# Substitutions in a nanobody against a Streptomyces anti-anti-sigma factor

The target is an anti-anti-sigma factor from Streptomyces, or possibly one domain of it. Its site is a mostly helical surface that includes a short loop.

Target sequence: MTMYDAVTTGDDASREPEPKQRESGADDAPSPVSRERRDGTELLTLSGDLDLDVVEEIVPVLEAALAAQSGGLVIDLSGVTFADSSALNMLLRTHARTKLYLGGPLQPVVRRLFEITGIESVLNLHDSAAAALEAAGRARP

Starting nanobody (VHH) sequence: QLQLVESGGGLVQAGGSMRLSCAASRNVATDVVGWHRQAPGKQRELVAKIFFPVIKEADSVKGRFTISRDNTKNTVYLQMNSLKVEDTAVYYCAAFHLSDDREYWGQGTQVTVSS

This is the structural model for those sequences.
């Protein structure tokens, strides 16, 4: 019943023996999300194709940023190459919970999705993450 | 794999009201659903669309037309008030499925506004 309930149905209740093989970090596969604080504002940088599985990876980072922010959150979308309804719904839910500033430029596929859904009319999209950060800084009390 | 069936069109006097319905053969909550219209000799134009909670309406119909969705019936409505003769057109329901970039169209329903 949580918003992203799929992961709790894992198979851990009665296990067979298997040790997970885990390679120590020689392969640094790119993360779909990074988080930092810049100019006093929480900034998430998203990249790659944002489908349901990737959104599930992003949500814990997003929740941490929402817990830490004080007056807004910037999400840089310039590295996003694809998005689906789960990604768009994530942005809409975040918008409902805080002052959300989005940084472009949007890649063509993503811009088309924003235009088709109309989501840019309700979300606060800026030409760049830097412009979004500037806007967020001006609005802080 | 999505069928859209429009209903509710017909003849109405200027100043009147009419509600169009678009019944979808599956849940469309993850689609952009909209109404388009085409008057004789004109290009098809968007009237209104919904990707809940986002609604967009053409400027020519703002304040007069309202799009809404009932997910329990897989139905999208267009309430049309204060109708004008220039609203006369064939009205089409359309859905755009975001994950596969597919468009689906109904057959259209005629709305005729008489003066």
């Amino acid at each position: 019943m949580t918003m992203y309930d799929a992961v709790t149905t894992g198979d851990d209740a009665s296990r067979e023996p298997e040790p997970k093989q885990r390679e120590s970090g020689a392969d640094d596969a790119p993360s779909p999300v990074s988080r930092e604080r810049r100019d006093g504002t929480e900034l998430l940088t998203l990249s790659g194709d944002l489908d349901l599985d990737v959104v599930e990876e992003i949500v814990p980072v997003l929740e941490a940023a929402l817990a830490a922010q004080s007056g807004g959150l910037v999400i840089d979308l310039s590295g996003v190459t694809f998005a689906d309804s789960s990604a768009l719904n994530m942005l809409l839910r975040t918008h409902a919970r805080t002052k959300l500033y989005l940084g472009g430029p949007l890649q063509p596929v993503v811009r088309r999705l924003f235009e088709i859904t109309g989501i840019e009319s309700v979300l606060n999209l800026h030409d760049s993450a830097a412009a979004a950060l500037e806007a967020a800084g001006r609005a802080r009390p | 794999q999505l069928q859209l069936v429009e209903s509710g069109g017909g003849l109405v006097q200027a100043g009147g009201s009419m509600r169009l319905s678009c019944a979808a053969s599956r849940n469309v909550a993850t689609d952009v659903v909209g109404w388009h219209r085409q008057a004789p000799g004109k290009q098809r134009e968007l009237v209104a669309k919904i990707f809940f909670p986002v609604i967009k309406e053409a400027d020519s119909v703002k304040g007069r037309f309202t799009i809404s969705r009932d997910n329990t019936k897989n139905t999208v409505y267009l309430q049309m008030n204060s109708l004008k003769v220039e609203d006369t057109a064939v009205y089409y329901c359309a859905a755009f499925h975001l994950s596969d970039d597919r468009e689906y169209w109904g057959q259209g329903t005629q709305v005729t506004v008489s003066s």

All structures and changes in binding here come from a computational model that assesses predicted interfaces, and none is measured. Residues are numbered sequentially along each chain, without an antibody numbering scheme. Each variant makes one substitution in the binding loops (CDRs) of the running best, initially the starting nanobody, and is compared with it.

## V54H

Q: V54, in the binder's CDR2, rests against target G118 and I119. What happens when it becomes histidine?

A: Predicted binding is much weaker. The variant has no reliable pose, so its contacts are unknown. A larger, polar ring probably fits poorly against the loop and the nonpolar side chain beside it.

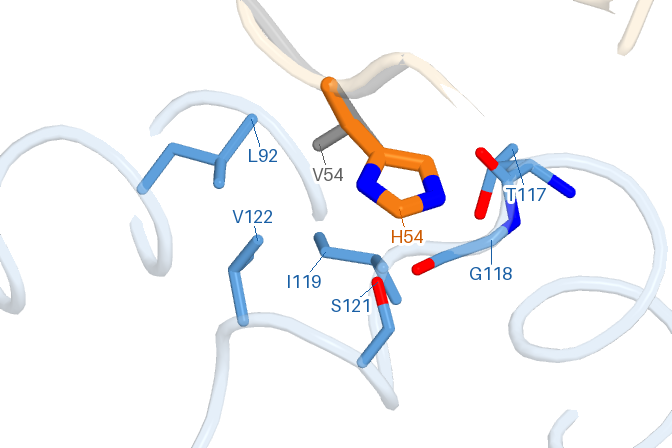
V54H overlaid on the earlier pose near target G118 and I119, with the old side chain gray, the new one orange and target residues blue. In every panel, a dashed line is a polar contact in that particular model; the text counts only contacts that most of the models share.

## K49G

Q: Binder K49, also in CDR2, hydrogen-bonds to the backbone of target E115 and I116. How does glycine do here?

A: Computed binding goes down sharply, and the nanobody cannot be placed with confidence. Lysine can reach out and donate hydrogen bonds to backbone carbonyls, so removing its side chain likely removes an anchor.

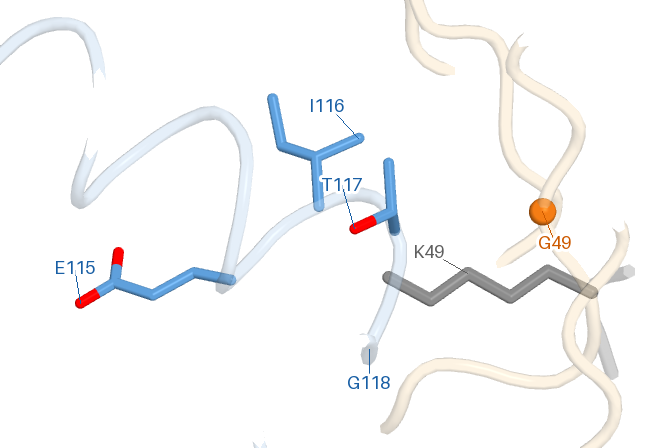
K49G beside target E115 and I116.

## V54G

Q: What if binder V54, the contact for target G118 and I119, becomes glycine?

A: The modelled interaction gets far weaker, with no dependable pose. Glycine offers no side chain for packing and may also loosen CDR2.

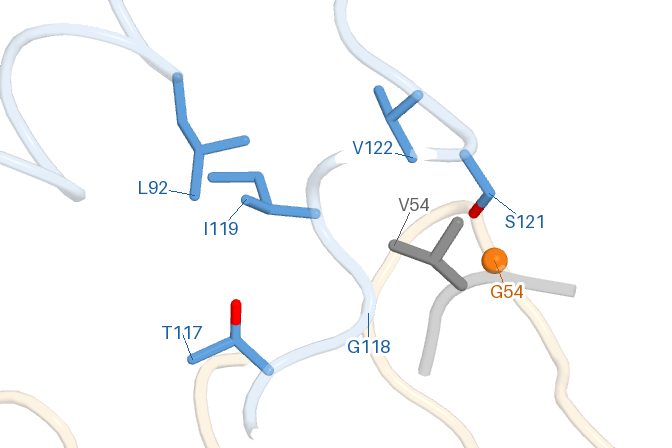
V54G with target G118, I119 and V122.

## F51L

Q: Binder F51 in CDR2 lies against target L88, L92 and T117. What does leucine change?

A: It is predicted to weaken binding greatly, and the pose becomes uncertain. Leucine is still hydrophobic, which suggests that this patch needs the size or flat shape of the ring.

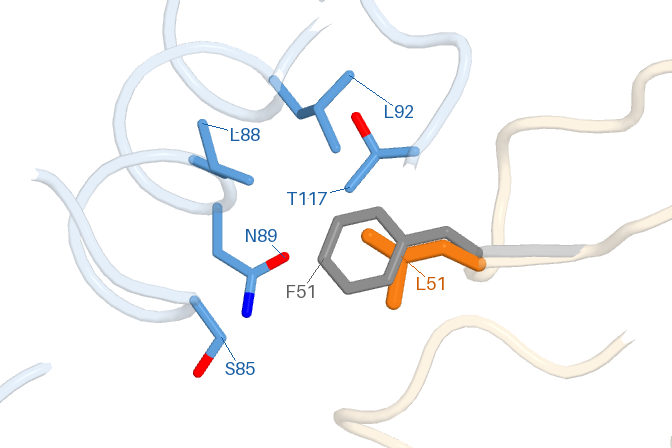
F51L overlaid on the earlier pose near target L88, L92 and T117.

## V32I

Q: Binder V32 in CDR1 touches target I116 and T117. What follows from isoleucine, which is one carbon larger?

A: Computed binding goes down steeply. No trustworthy pose emerges, but the space may be too tight for even that extra carbon.

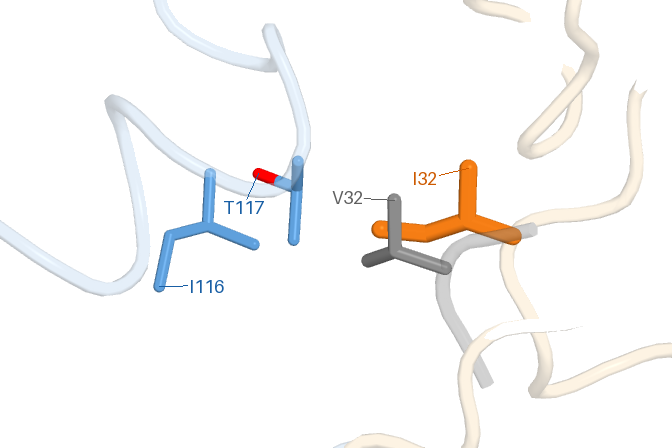
V32I next to target I116 and T117.

## F51D

Q: How does aspartate compare with binder F51, whose ring meets target L88, L92 and T117?

A: Predicted binding is far weaker, and the placement is unreliable. Like leucine, aspartate lacks the ring, and it would probably add the cost of burying a charge among nonpolar side chains.

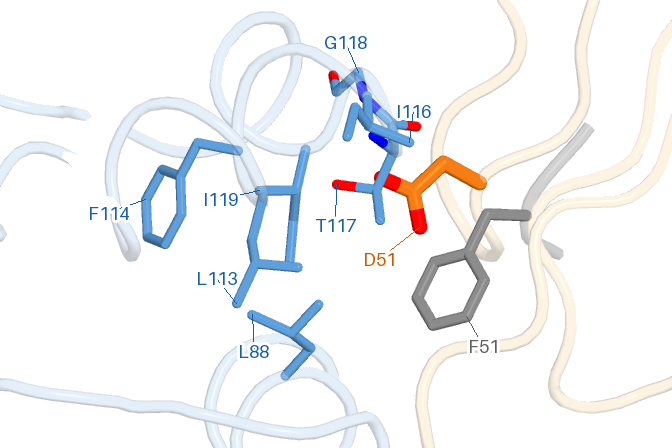
F51D overlaid on the earlier pose near target L88, T117 and I119.

## L98N

Q: Binder L98 in CDR3 contacts target S85, L113 and T117. What does asparagine, similar in size but polar, do?

A: The modelled interaction gets much weaker, leaving no clear pose. A buried amide gives up its hydrogen bonds to water, and this partly nonpolar surface may offer too little in return.

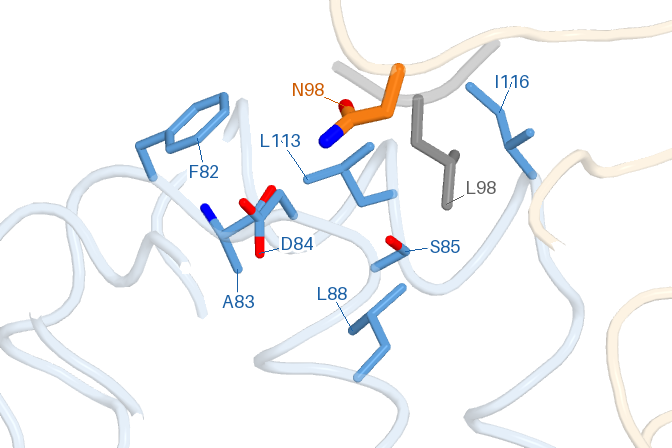
L98N overlaid on the earlier pose near target S85, L88 and L113.

## K49F

Q: Binder K49 reaches the backbone of target E115 and I116. What if phenylalanine takes its place?

A: This is predicted to weaken binding severely, and no convincing complex results. The ring cannot donate lysine's hydrogen bonds. Taken with K49G, this suggests that bulk alone is not enough here.

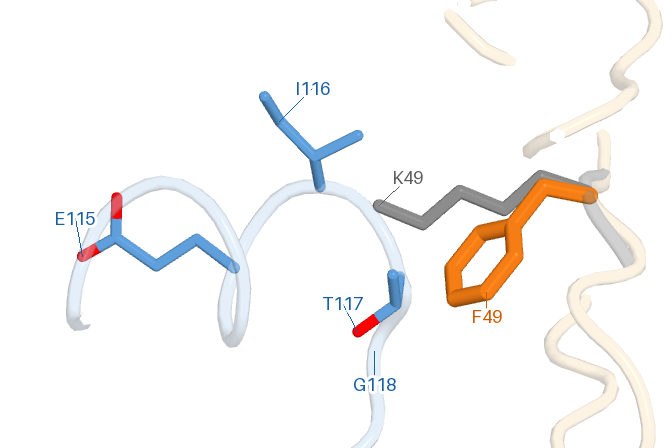
K49F overlaid on the earlier pose near target E115 and I116.

## H97I

Q: Binder H97 in CDR3 makes no consistent contact with the target. What is the effect of isoleucine?

A: Predicted binding is stronger, and this variant becomes the running best. I97 has no lasting target contact either, but elsewhere binder K56 gains a salt bridge to target E120. The effect may be indirect, perhaps through the shape of CDR3, where the neighbouring F96 and L98 face the target. The contacts leave the cause open.

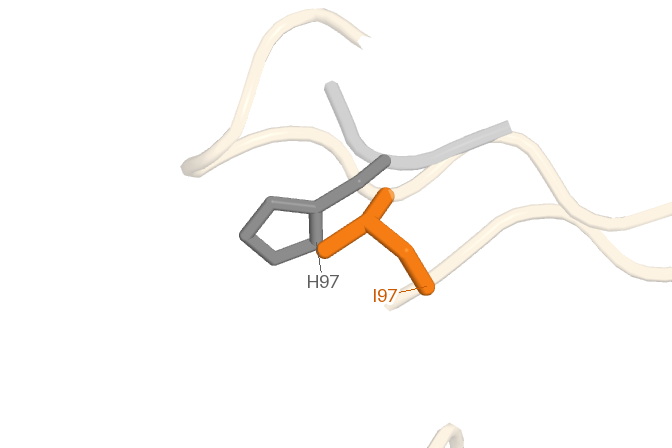
H97I with the old binder overlaid on the new pose and no target residue close enough to draw.

## K56N

Q: With H97I in place, binder K56 in CDR2 touches target G118 and forms a salt bridge with target E120. How does asparagine fare?

A: Computed binding goes up markedly, making H97I+K56N the running best. N56 gives up the salt bridge but stays against target G118, hydrogen-bonding to its backbone and to target S121. Binder V54 loses its own contact with that glycine. A short amide probably suits the exposed loop backbone better than a long, flexible lysine does.

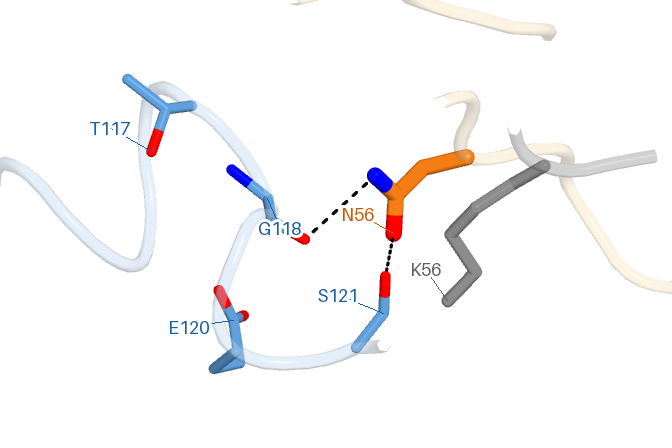
K56N among target G118, E120 and S121.

## V54I

Q: In the running best, binder V54 sits against target L92, I119 and V122. What happens with isoleucine?

A: The modelled interaction gets much weaker. I54 keeps those partners and adds target G118, but the pose shifts: binder F51 loses target L92 and I119, and binder N56 no longer packs against target G118. The extra carbon seems to push its neighbours out of position, so a contact gained locally can cost more elsewhere.

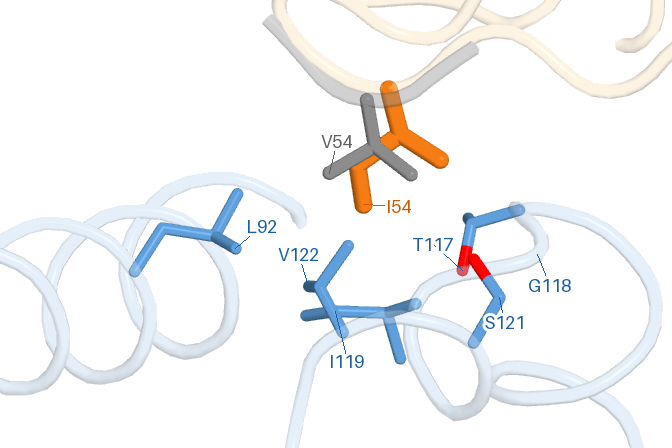
V54I with target L92, G118, I119 and V122.

## V32N

Q: Binder V32 nestles against target I116 and T117. What does asparagine do there?

A: Predicted binding is far weaker, with no credible pose to inspect. The polar amide is probably a poor match for a snug spot beside the target's isoleucine.

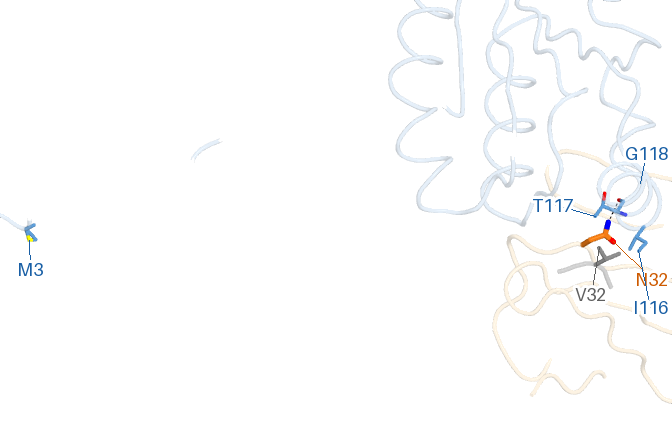
V32N near target I116, T117 and G118.

## K49H

Q: Binder K49 donates hydrogen bonds to the backbone of target E115 and I116. What about histidine, another possible donor?

A: Computed binding goes down a long way, and the docking is uncertain. Histidine is shorter and mostly neutral, so lysine's reach and charge, absent from every replacement tried, likely matter.

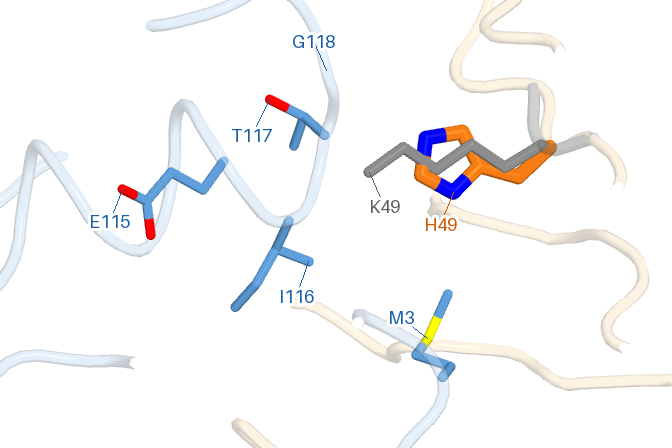
K49H overlaid on the earlier pose near target E115, I116 and T117.

## V32Q

Q: What if glutamine replaces binder V32 against target I116 and T117?

A: It is predicted to weaken binding heavily, and the model settles on no pose. Glutamine is both longer and more polar than valine, combining the suspected drawbacks of isoleucine and asparagine.

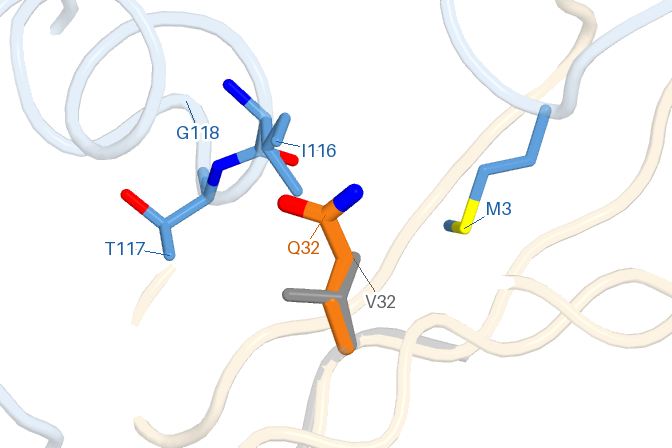
V32Q overlaid on the earlier pose near target I116 and T117.

## P53T

Q: Binder P53 in CDR2 only grazes target L92. What comes of threonine?

A: The modelled interaction gets much stronger, and P53T joins the running best. T53 itself makes no persistent target contact, but its neighbour, binder F52, now lies against target S85, N89 and L92. Removing proline's backbone constraint plausibly lets the loop bring that ring onto the helix.

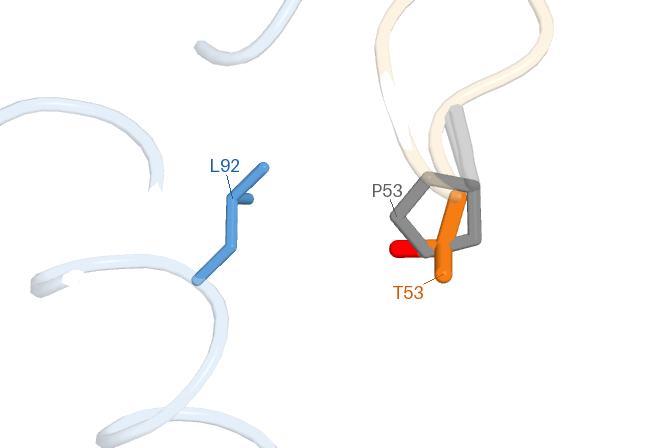
P53T near target L92.

## H97I+K56N+P53T

The best design overall carries H97I+K56N+P53T, and its predicted binding is far stronger than that of the start, with a confidently modelled interface.

Final nanobody sequence: QLQLVESGGGLVQAGGSMRLSCAASRNVATDVVGWHRQAPGKQRELVAKIFFTVINEADSVKGRFTISRDNTKNTVYLQMNSLKVEDTAVYYCAAFILSDDREYWGQGTQVTVSS

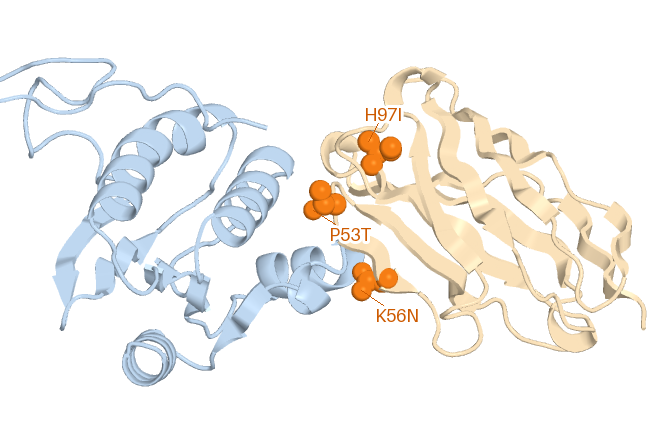
The whole final complex, with the target pale blue, the binder pale orange and the side chains of H97I+K56N+P53T as orange spheres.

The predictions favor closely fitted hydrophobic side chains at the heart of this interface. In CDR2, the binder's aromatic F51 covers target L88, L92, T117 and I119, while binder F52 meets target S85, N89 and L92. Valine is preferred to everything tried at binder positions 32 and 54. In CDR3, binder L98 rests on target S85 and T117. Binder F96 touches target I116 and binder D101 forms a salt bridge with target R112, although these binder residues, like F52, are not varied.

The favored polar side chains are those that can reach the target's loop and the helix ends around it: a long, charged lysine at binder position 49 for the backbone of target E115 and I116, and a short asparagine at binder position 56 for target G118 and S121. Binder T53 and I97 appear to help indirectly, perhaps by shaping their loops.

In the binder, the predictions argue against replacing K49, removing the ring of F51, changing the size of V32 or V54, and putting polar side chains at positions 32, 51, 54 or 98.